Editing a two-helix minibinder against a recombinase family protein

The binder covered a largely hydrophobic surface of a recombinase family protein from Bacilli, formed by helices, strands and loops and edged with charged side chains. All structures and outcomes here were computed, and none was measured in an assay.

Target sequence: MIIAYARVSSTDQNVERQIEALKKHGAEKIFVEKKSGVSAIHREEFNHALSFVREGDFFMVEAIDRLGRNYGEVIQTVHTLKEKQVGLMVTSVPLLSEPIGDPL

Starting binder: SKKADALEKLRFADVFLKDNADELLALNKKYVADGTEEGADKFGKKMSKMFEKAYAEHVAEMKALMAAS

Computed backbone of the complex, before any changes:
């Protein structure tokens, strides 16, 4: 299952465009967090998204900076995803169209 | 495949964070120490730029290697 997390600063067309773009990349469940909300201070939606993902799922973000507010938080998120065997998808980065070392 | 790409990006992110630890720690100290949302945003944007550049270079290296074989 592809799970996306988005943090948005607007409630209008920009939010709708971000959600639509995530759906086009295959997001099946989208956790949305607003910058100005009390939940953003404690990162409630981010923590819910990380708790929701399981082995075989994919965690989708628009940019790597969505994984944390500081260096330590980003490292912790990557570690959590590795422990849960959850793949990372970053929609703002060019896709590796063909993995190196695929068996023939 | 989506699974292979997603696992590769996670692995690349892990290596990126380790290989650039000194610079990322310096950026973290410079921008995040004031505890502001603006500082966290500035750190995040700089880290994302570094990651995007590193990933683009990685992709270019892989394409060059495949073309050379």
């Amino acid at each position: 299952m592809i799970i996306a997390y988005a943090r948005v600063s607007s409630t209008d067309q920009n939010v709708e465009r971000q959600i639509e773009a995530l759906k086009k990349h295959g997001a099946e469940k989208i956790f949305v967090e607003k910058k100005s909300g009390v939940s953003a201070i404690h990162r409630e939606e981010f923590n819910h998204a990380l708790s929701f993902v399981r082995e075989g799922d994919f965690f989708m973000v628009e940019a790597i900076d969505r994984l944390g507010r500081n260096y330590g938080e980003v490292i912790q998120t990557v570690h959590t995803l590795k422990e849960k065997q959850v793949g990372l998808m970053v929609t703002s980065v060019p896709l590796l169209s063909e993995p190196i070392g695929d068996p023939l | 495949s989506k699974k292979a790409d997603a696992l590769e990006k996670l692995r690349f992110a892990d290596v990126f964070l380790k290989d650039n630890a000194d610079e990322l720690l310096a950026l973290n100290k410079k921008y995040v120490a004031d505890g502001t949302e603006e500082g966290a945003d500035k750190f995040g944007k700089k880290m994302s730029k570094m990651f995007e550049k590193a990933y683009a270079e990685h992709v270019a290296e892989m394409k060059a290697l495949m073309a050379a074989s």

The binder's first helix ran from the target's Phe58 and Leu88, past Val78 and Lys82, to Tyr71. Its second helix returned across the target's Asp65, Ile64 and Val93. Each candidate carried several edits to the binder and was compared with the incumbent, the best design so far, beginning with the starting sequence.

Candidate 1. The outcome of serine 48 to asparagine, tyrosine 55 to leucine and methionine 62 to leucine was no real change in predicted binding. Asn48 preserved serine's hydrogen bonds to the target's Asp65. Leu55 still touched the target's Val93 but gave up Pro94 and a hydrogen bond to the Leu96 backbone, suggesting that these were dispensable. Position 62 remained off the interface, and the incumbent stayed.

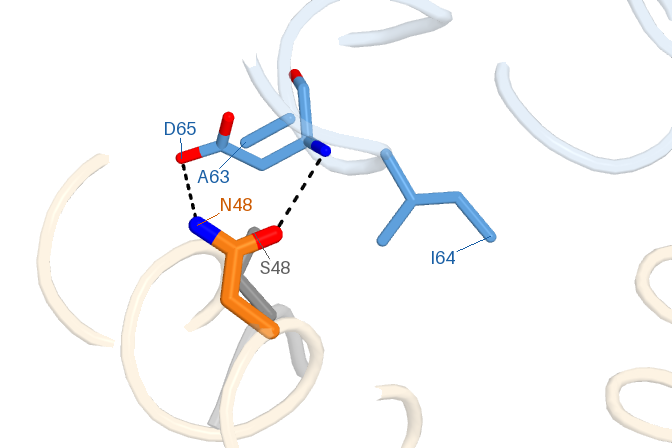
Serine 48 to asparagine near the target's Asp65, with the old side chain gray, the new one orange and target residues blue. These views use one predicted model apiece and draw its polar contacts as dashes; the discussion ignores those that don't recur across predictions.

Candidate 2. Changing leucine 10 to phenylalanine, tyrosine 55 to leucine and methionine 62 to leucine hurt predicted binding. The latter two edits had just been tolerated, which pointed toward Phe10. It met the same target residues as leucine (Val78, Leu81, Lys82 and Leu88), but the binder's Ala6 lost its backbone hydrogen bond to the target's Leu88. The larger ring may have nudged the helix away.

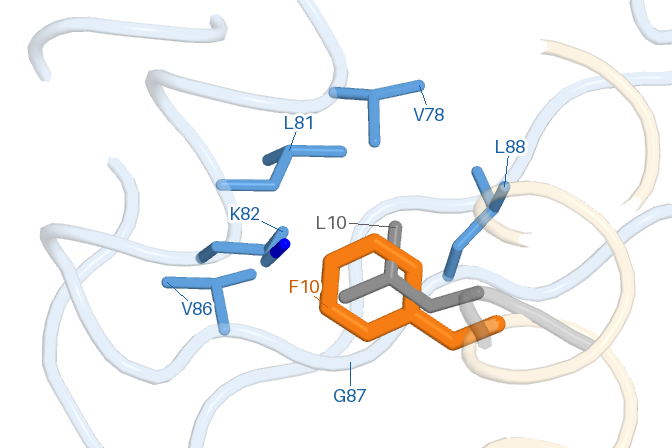
Leucine 10 to phenylalanine among the target's Val78, Leu81, Lys82 and Leu88.

Candidate 3. The variant with aspartate 5 to glutamate, glutamate 8 to serine and valine 59 to leucine kept its predicted affinity. The longer Glu5 reached the backbone of the target's Leu96 and Ser97, and Leu59 added contact with the target's Pro94, while Ser8 let go of Leu96. These exchanges may have cancelled out, and none was kept.

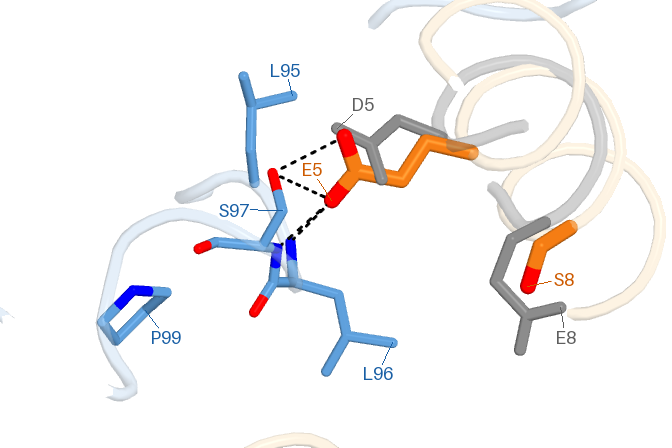
Aspartate 5 to glutamate and glutamate 8 to serine beside the target's Leu95, Leu96 and Ser97.

Candidate 4. Alanine 21 to leucine, asparagine 28 to arginine and glutamate 37 to arginine made the binder bind far worse in the model. No reliable complex emerged, so only the old contacts offered clues. Ala21 had grazed the target's Tyr71, and Asn28 had hydrogen-bonded to its backbone. Glu37 had formed a salt bridge with the target's Arg7, which another arginine would probably repel.

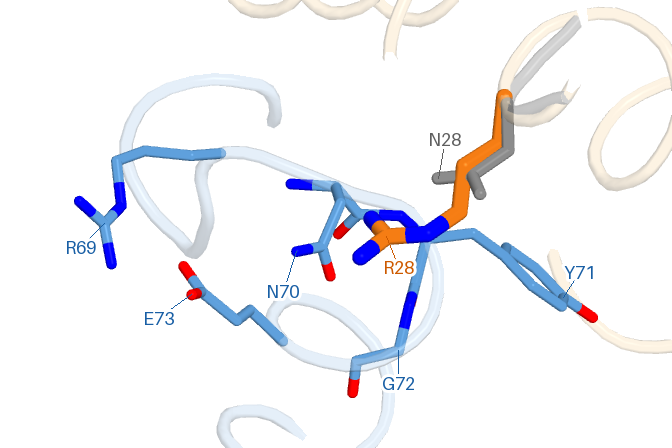
Asparagine 28 to arginine, overlaid on the incumbent's pose near the target's Asn70 and Tyr71.

Candidate 5. The outcome of lysine 2 to glutamine, leucine 17 to proline and methionine 62 to glutamate was a large loss of predicted binding. The model could not place the binder with confidence. Positions 2 and 62 had made little or no contact, whereas Leu17 had nestled among the target's Tyr71, Val74, Ile75 and Val78. Proline would fill less of that hydrophobic patch and could bend the helix.

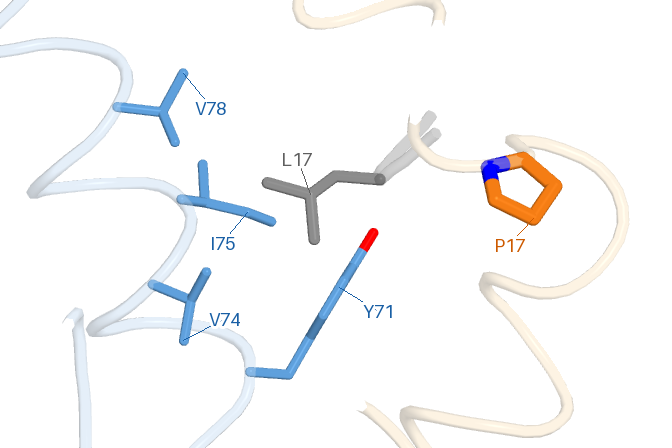
Leucine 17 to proline, overlaid on the incumbent's pose by the target's Tyr71, Val74, Ile75 and Val78.

Candidate 6. Changing leucine 24 to arginine, leucine 25 to isoleucine and valine 59 to tyrosine badly hurt predicted binding. The binder's position became uncertain. Both leucines had rested on the target's Tyr71, and Val59 on its Leu96. Placing a charge in the nonpolar cover of Tyr71 was a plausible cause, though the other edits could have contributed.

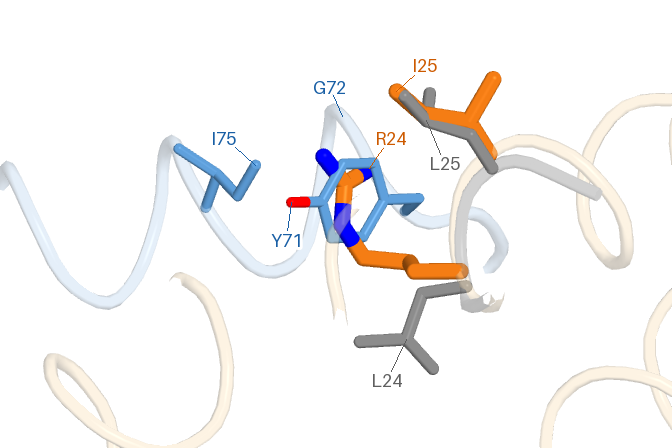
Leucine 24 to arginine and leucine 25 to isoleucine, overlaid on the incumbent's pose around the target's Tyr71.

Candidate 7. The variant with alanine 21 to methionine, alanine 40 to arginine and serine 48 to glutamate lost much of its predicted affinity. It had no dependable binding arrangement. Ala40 had lain against the target's Arg69 and Ser48 had hydrogen-bonded to its Asp65, so both replacements risked bringing like charges together. Met21 also added bulk near the target's Tyr71.

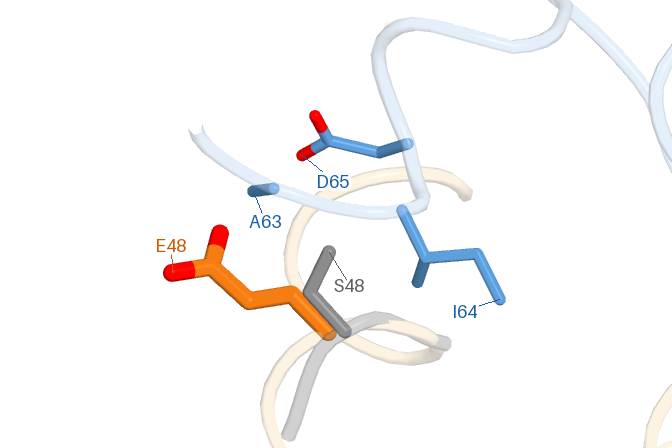
Serine 48 to glutamate, overlaid on the incumbent's pose near the target's Ala63, Ile64 and Asp65.

Candidate 8. Alanine 6 to methionine, leucine 24 to lysine and serine 48 to tyrosine made modelled binding much worse. The complex could not be predicted reliably. Ala6 had sat against the target's Phe58 and Gly87, close enough for its backbone to bond with Leu88, probably leaving little room for methionine. Lys24 brought charge toward the target's Tyr71, and Tyr48 brought bulk toward its Asp65.

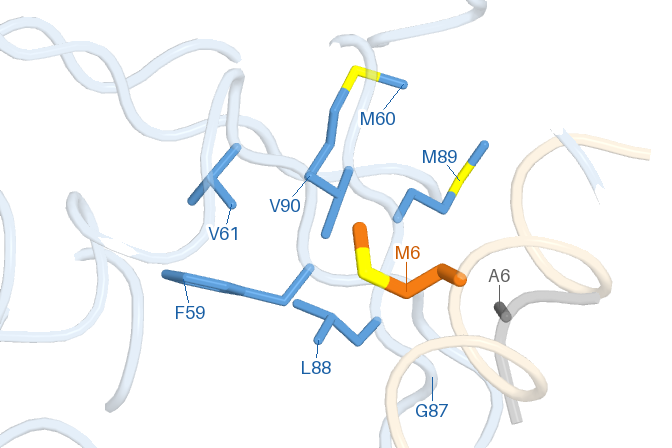
Alanine 6 to methionine, overlaid on the incumbent's pose by the target's Gly87, Leu88 and Met89.

Candidate 9. The outcome of lysine 9 to aspartate, leucine 10 to valine and leucine 24 to arginine was a steep fall in predicted binding. Asp9 touched the target's Leu88 in place of Leu95. The shorter Val10 no longer reached the target's Val78 or Leu81, probably leaving that hollow underfilled. Arg24 still lay on the target's Tyr71, but the binder's Val32 and Ala40 lost the neighbouring Asn70 and Arg69.

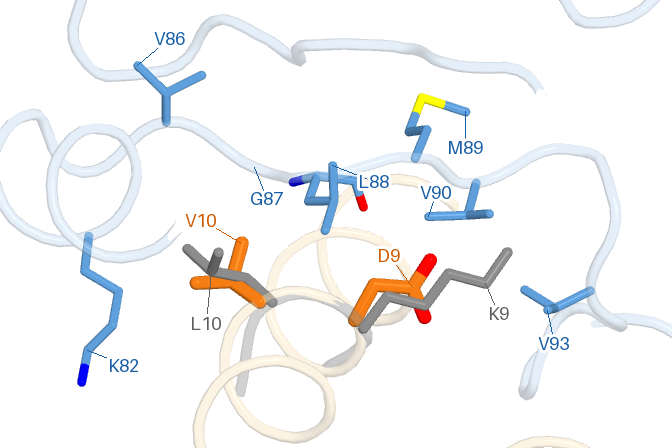
Leucine 10 to valine and lysine 9 to aspartate near the target's Lys82, Gly87 and Leu88.

Candidate 10. Changing leucine 17 to glutamate, leucine 25 to threonine and methionine 62 to phenylalanine severely hurt predicted binding. No trustworthy pose remained. Glu17 would bring a carboxylate into the target's hydrophobic patch around Val74 and Ile75, where shedding water is costly, and Thr25 would offer the target's Tyr71 less nonpolar surface. Met62 had had no lasting contact to lose.

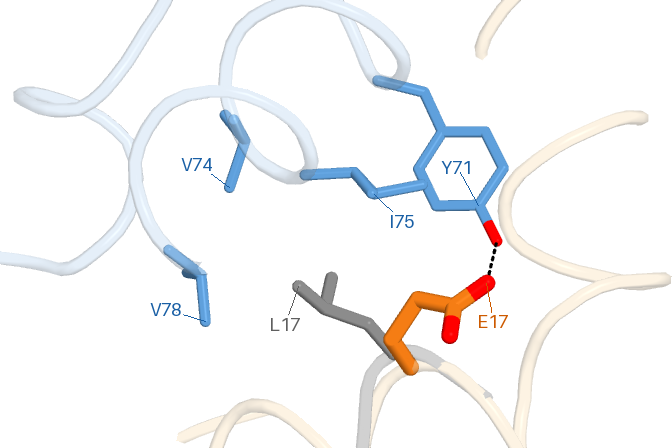
Leucine 17 to glutamate beside the target's Tyr71, Val74, Ile75 and Val78.

Candidate 11. The variant with phenylalanine 43 to glycine, glutamate 52 to leucine and histidine 58 to valine lost predicted affinity. Gly43 gave up the ring's packing on the target's Asn70 and Tyr71, and glycine also tends to destabilize helices. Leu52 traded a hydrogen bond to the target's Ser92 for contact with Val93, while Val58 lost only a glancing touch on Leu96. The missing ring seemed the likeliest cause.

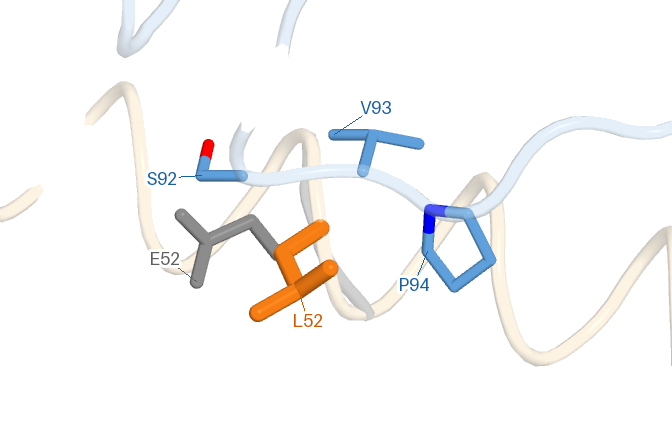
Glutamate 52 to leucine beside the target's Ser92, Val93 and Pro94.

Candidate 12. Lysine 2 to threonine, alanine 4 to arginine and serine 48 to threonine made the binder bind better in the model. Thr48 kept a hydrogen bond to the target's Asp65, though not the one to its backbone. Thr2 only brushed the target's Phe58, and Arg4 found no steady partner. The contacts did not explain the gain. All three edits were carried forward in the new incumbent.

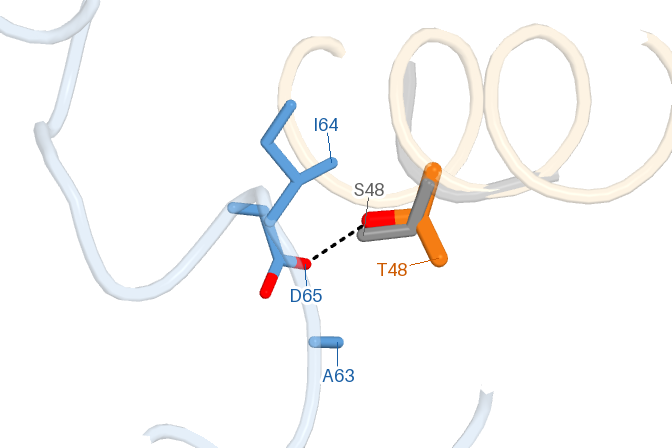
Serine 48 to threonine beside the target's Ala63, Ile64 and Asp65.

Candidate 13. The outcome of alanine 13 to phenylalanine, asparagine 28 to tyrosine and threonine 48 to isoleucine was a large loss of predicted binding. Phe13 reached the target's Ile64, Val78, Leu88 and Leu96, and Tyr28 bonded to the backbone of Gly68 in place of Tyr71. Ile48 could not hydrogen-bond to the target's Asp65. The binder shifted, breaking the backbone bond between its Ala6 and the target's Leu88, so the added bulk seemed to disturb the overall fit.

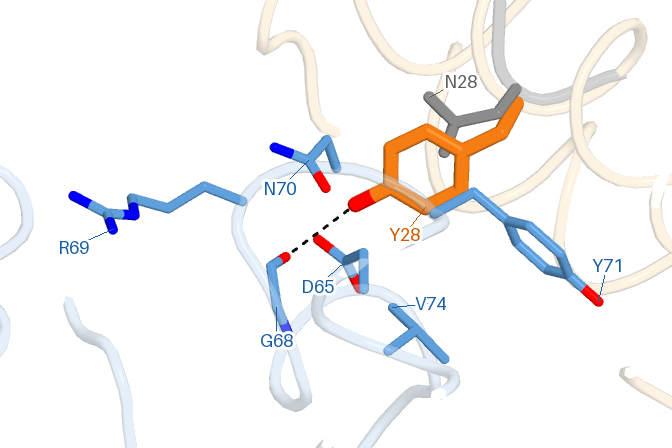
Asparagine 28 to tyrosine near the target's Gly68, Asn70 and Tyr71, with the old binder overlaid on the new pose.

Candidate 14. Changing lysine 9, leucine 10 and glycine 44 each to asparagine hurt predicted binding. Asn9 and Asn10 hydrogen-bonded to the target's backbone at Leu88, and Asn44 leaned on its Asp65. However, position 10 lost its packing on the target's Val78, Leu81 and Lys82, and the binder's Ala6 lost its backbone bond. The new polar contacts apparently could not repay those losses.

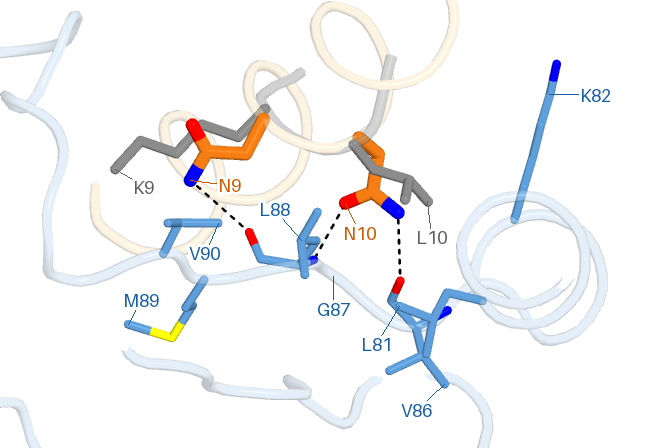
Leucine 10 and lysine 9 to asparagine near the target's Val86, Gly87 and Leu88.

Candidate 15. The variant with leucine 7 to valine, lysine 18 to tyrosine and phenylalanine 43 to valine lost a great deal of predicted affinity. Its placement was unreliable. Leu7 had only skimmed the target, and replacing Lys18 removed a like charge near the target's Lys82, which might have been expected to help. Suspicion therefore fell again on losing the binder's Phe43 from beside the target's Tyr71.

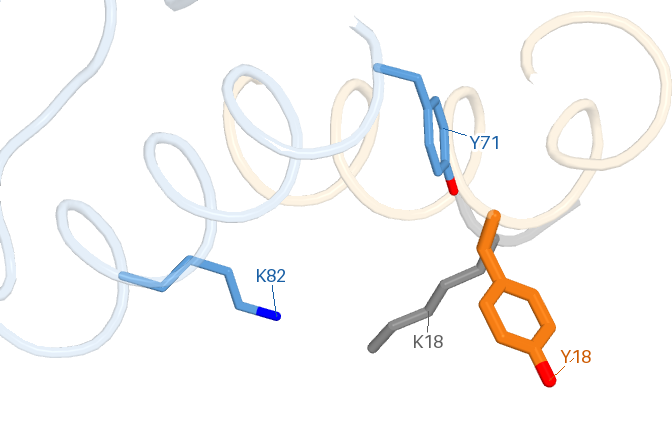
Lysine 18 to tyrosine, shown with the target's Tyr71 and Lys82.

Candidate 16. Lysine 9 to arginine, leucine 10 to isoleucine and aspartate 14 to proline made modelled binding better. Arg9 packed against the target's Leu88 and Val90, where lysine had made only faint contact. Ile10 retained all of leucine's partners and added the target's Gly87. Pro14 stayed on the target's Val78 and Lys82 but gave up the salt bridge. The binder's Ala6 also gained packing on the target's Leu88 and Met89, suggesting a snugger first helix. No edit could be credited alone, and all three entered the new incumbent.

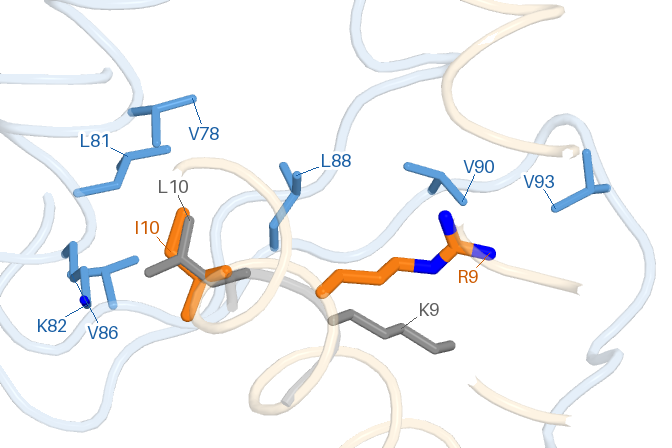
Leucine 10 to isoleucine and lysine 9 to arginine near the target's Val78, Leu81, Leu88 and Val90.

Candidate 17. The outcome of arginine 4 to glutamine, alanine 6 to valine and threonine 48 to methionine was a sharp drop in predicted binding. The model settled on no convincing complex. In the incumbent, Arg4 had touched the target's Leu104, Ala6 had fitted tightly by Gly87, and Thr48 had bonded to Asp65. Branched valine probably crowded its site, while methionine could not replace threonine's hydroxyl.

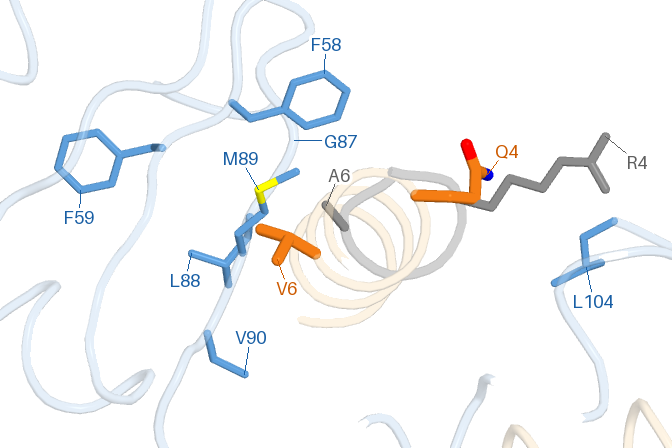
Alanine 6 to valine and arginine 4 to glutamine, overlaid on the incumbent's pose with the target's Phe58, Leu88 and Leu104.

Candidate 18. Changing arginine 9 to valine, leucine 24 to arginine and valine 32 to methionine greatly hurt predicted binding. The pose was again uncertain. Val9 may have been too short to follow arginine along the target's Leu88 and Val90, and Met32 enlarged a side chain that had rested on its Asn70. Every candidate with a positive charge at binder position 24 had fared badly, although always alongside other edits.

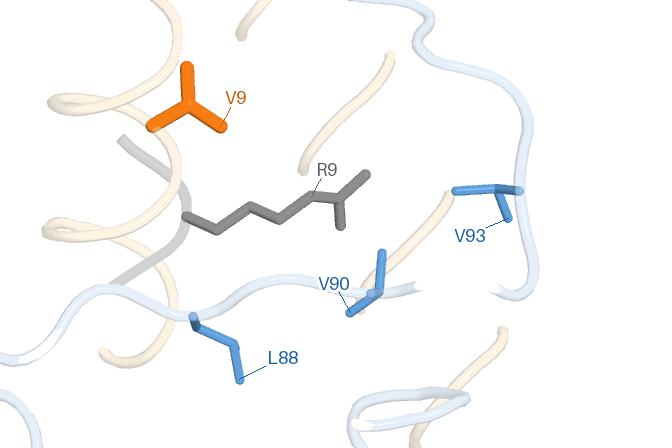
Arginine 9 to valine, overlaid on the incumbent's pose near the target's Leu88, Val90 and Val93.

Candidate 19. The variant with aspartate 5 to proline, leucine 7 to phenylalanine and glutamate 52 to serine lost much of its predicted affinity. Pro5 left the target's Leu95 and Ser97, Ser52 nearly lost Val93, and Phe7 added Gly87 to its contact with Phe58. The binder moved, and its Ala6 lost the backbone bond to the target's Leu88. Either the proline or the new ring could have unseated the helix.

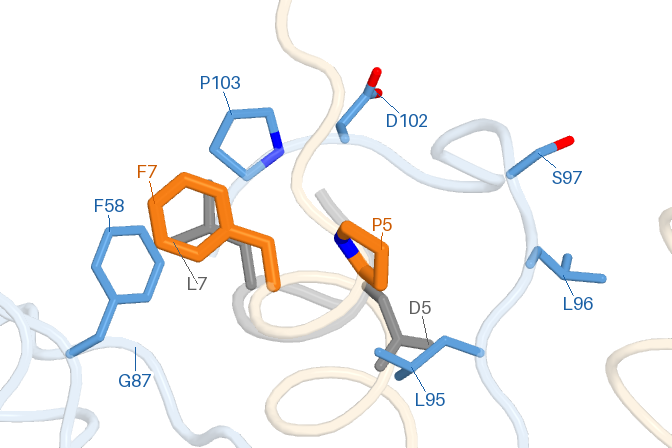
Leucine 7 to phenylalanine and aspartate 5 to proline near the target's Phe58, Gly87, Leu95 and Ser97.

Candidate 16 was the best design overall, carrying Thr2, Arg4, Arg9, Ile10, Pro14 and Thr48. It had a confidently modelled interface and was predicted to bind far better than the starting binder.

Final binder: STKRDALERIRFAPVFLKDNADELLALNKKYVADGTEEGADKFGKKMTKMFEKAYAEHVAEMKALMAAS

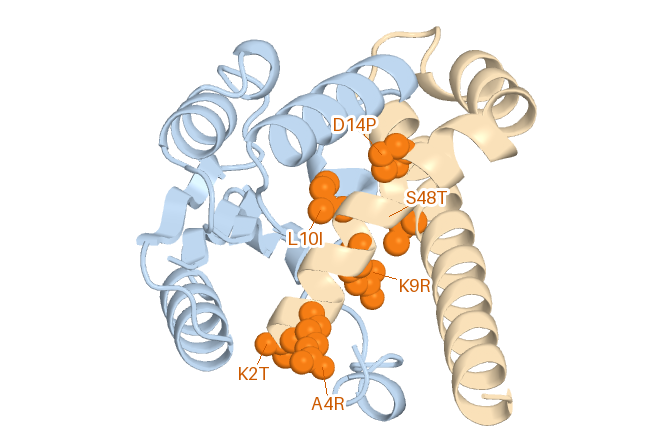
The final complex, with the target pale blue, the binder pale orange and side chains that differ from the start as orange spheres.

Because edits came in groups, the lessons for this target remained inferences. The predictions favored a first helix seated closely on the target's Gly87 and Leu88, with a small alanine at binder position 6 and its backbone hydrogen bond intact. Position 10 suited isoleucine or leucine, reaching the target's Val78 and Leu81, and arginine fitted at position 9. Around the target's Tyr71, the favored binder kept hydrophobic leucines at 17, 24 and 25, an asparagine at 28 and an aromatic ring at 43. Facing the target's Asp65, position 48 suited a compact hydrogen-bond donor such as threonine, serine or asparagine.

The predictions argued against extra bulk at binder positions 6 and 48, against aromatic, shorter or polar side chains at 10, and against charge at 17 or 24. They also discouraged like charges opposite the target's Arg7, Asp65 and Arg69, and new contacts gained by shifting the binder out of its seat.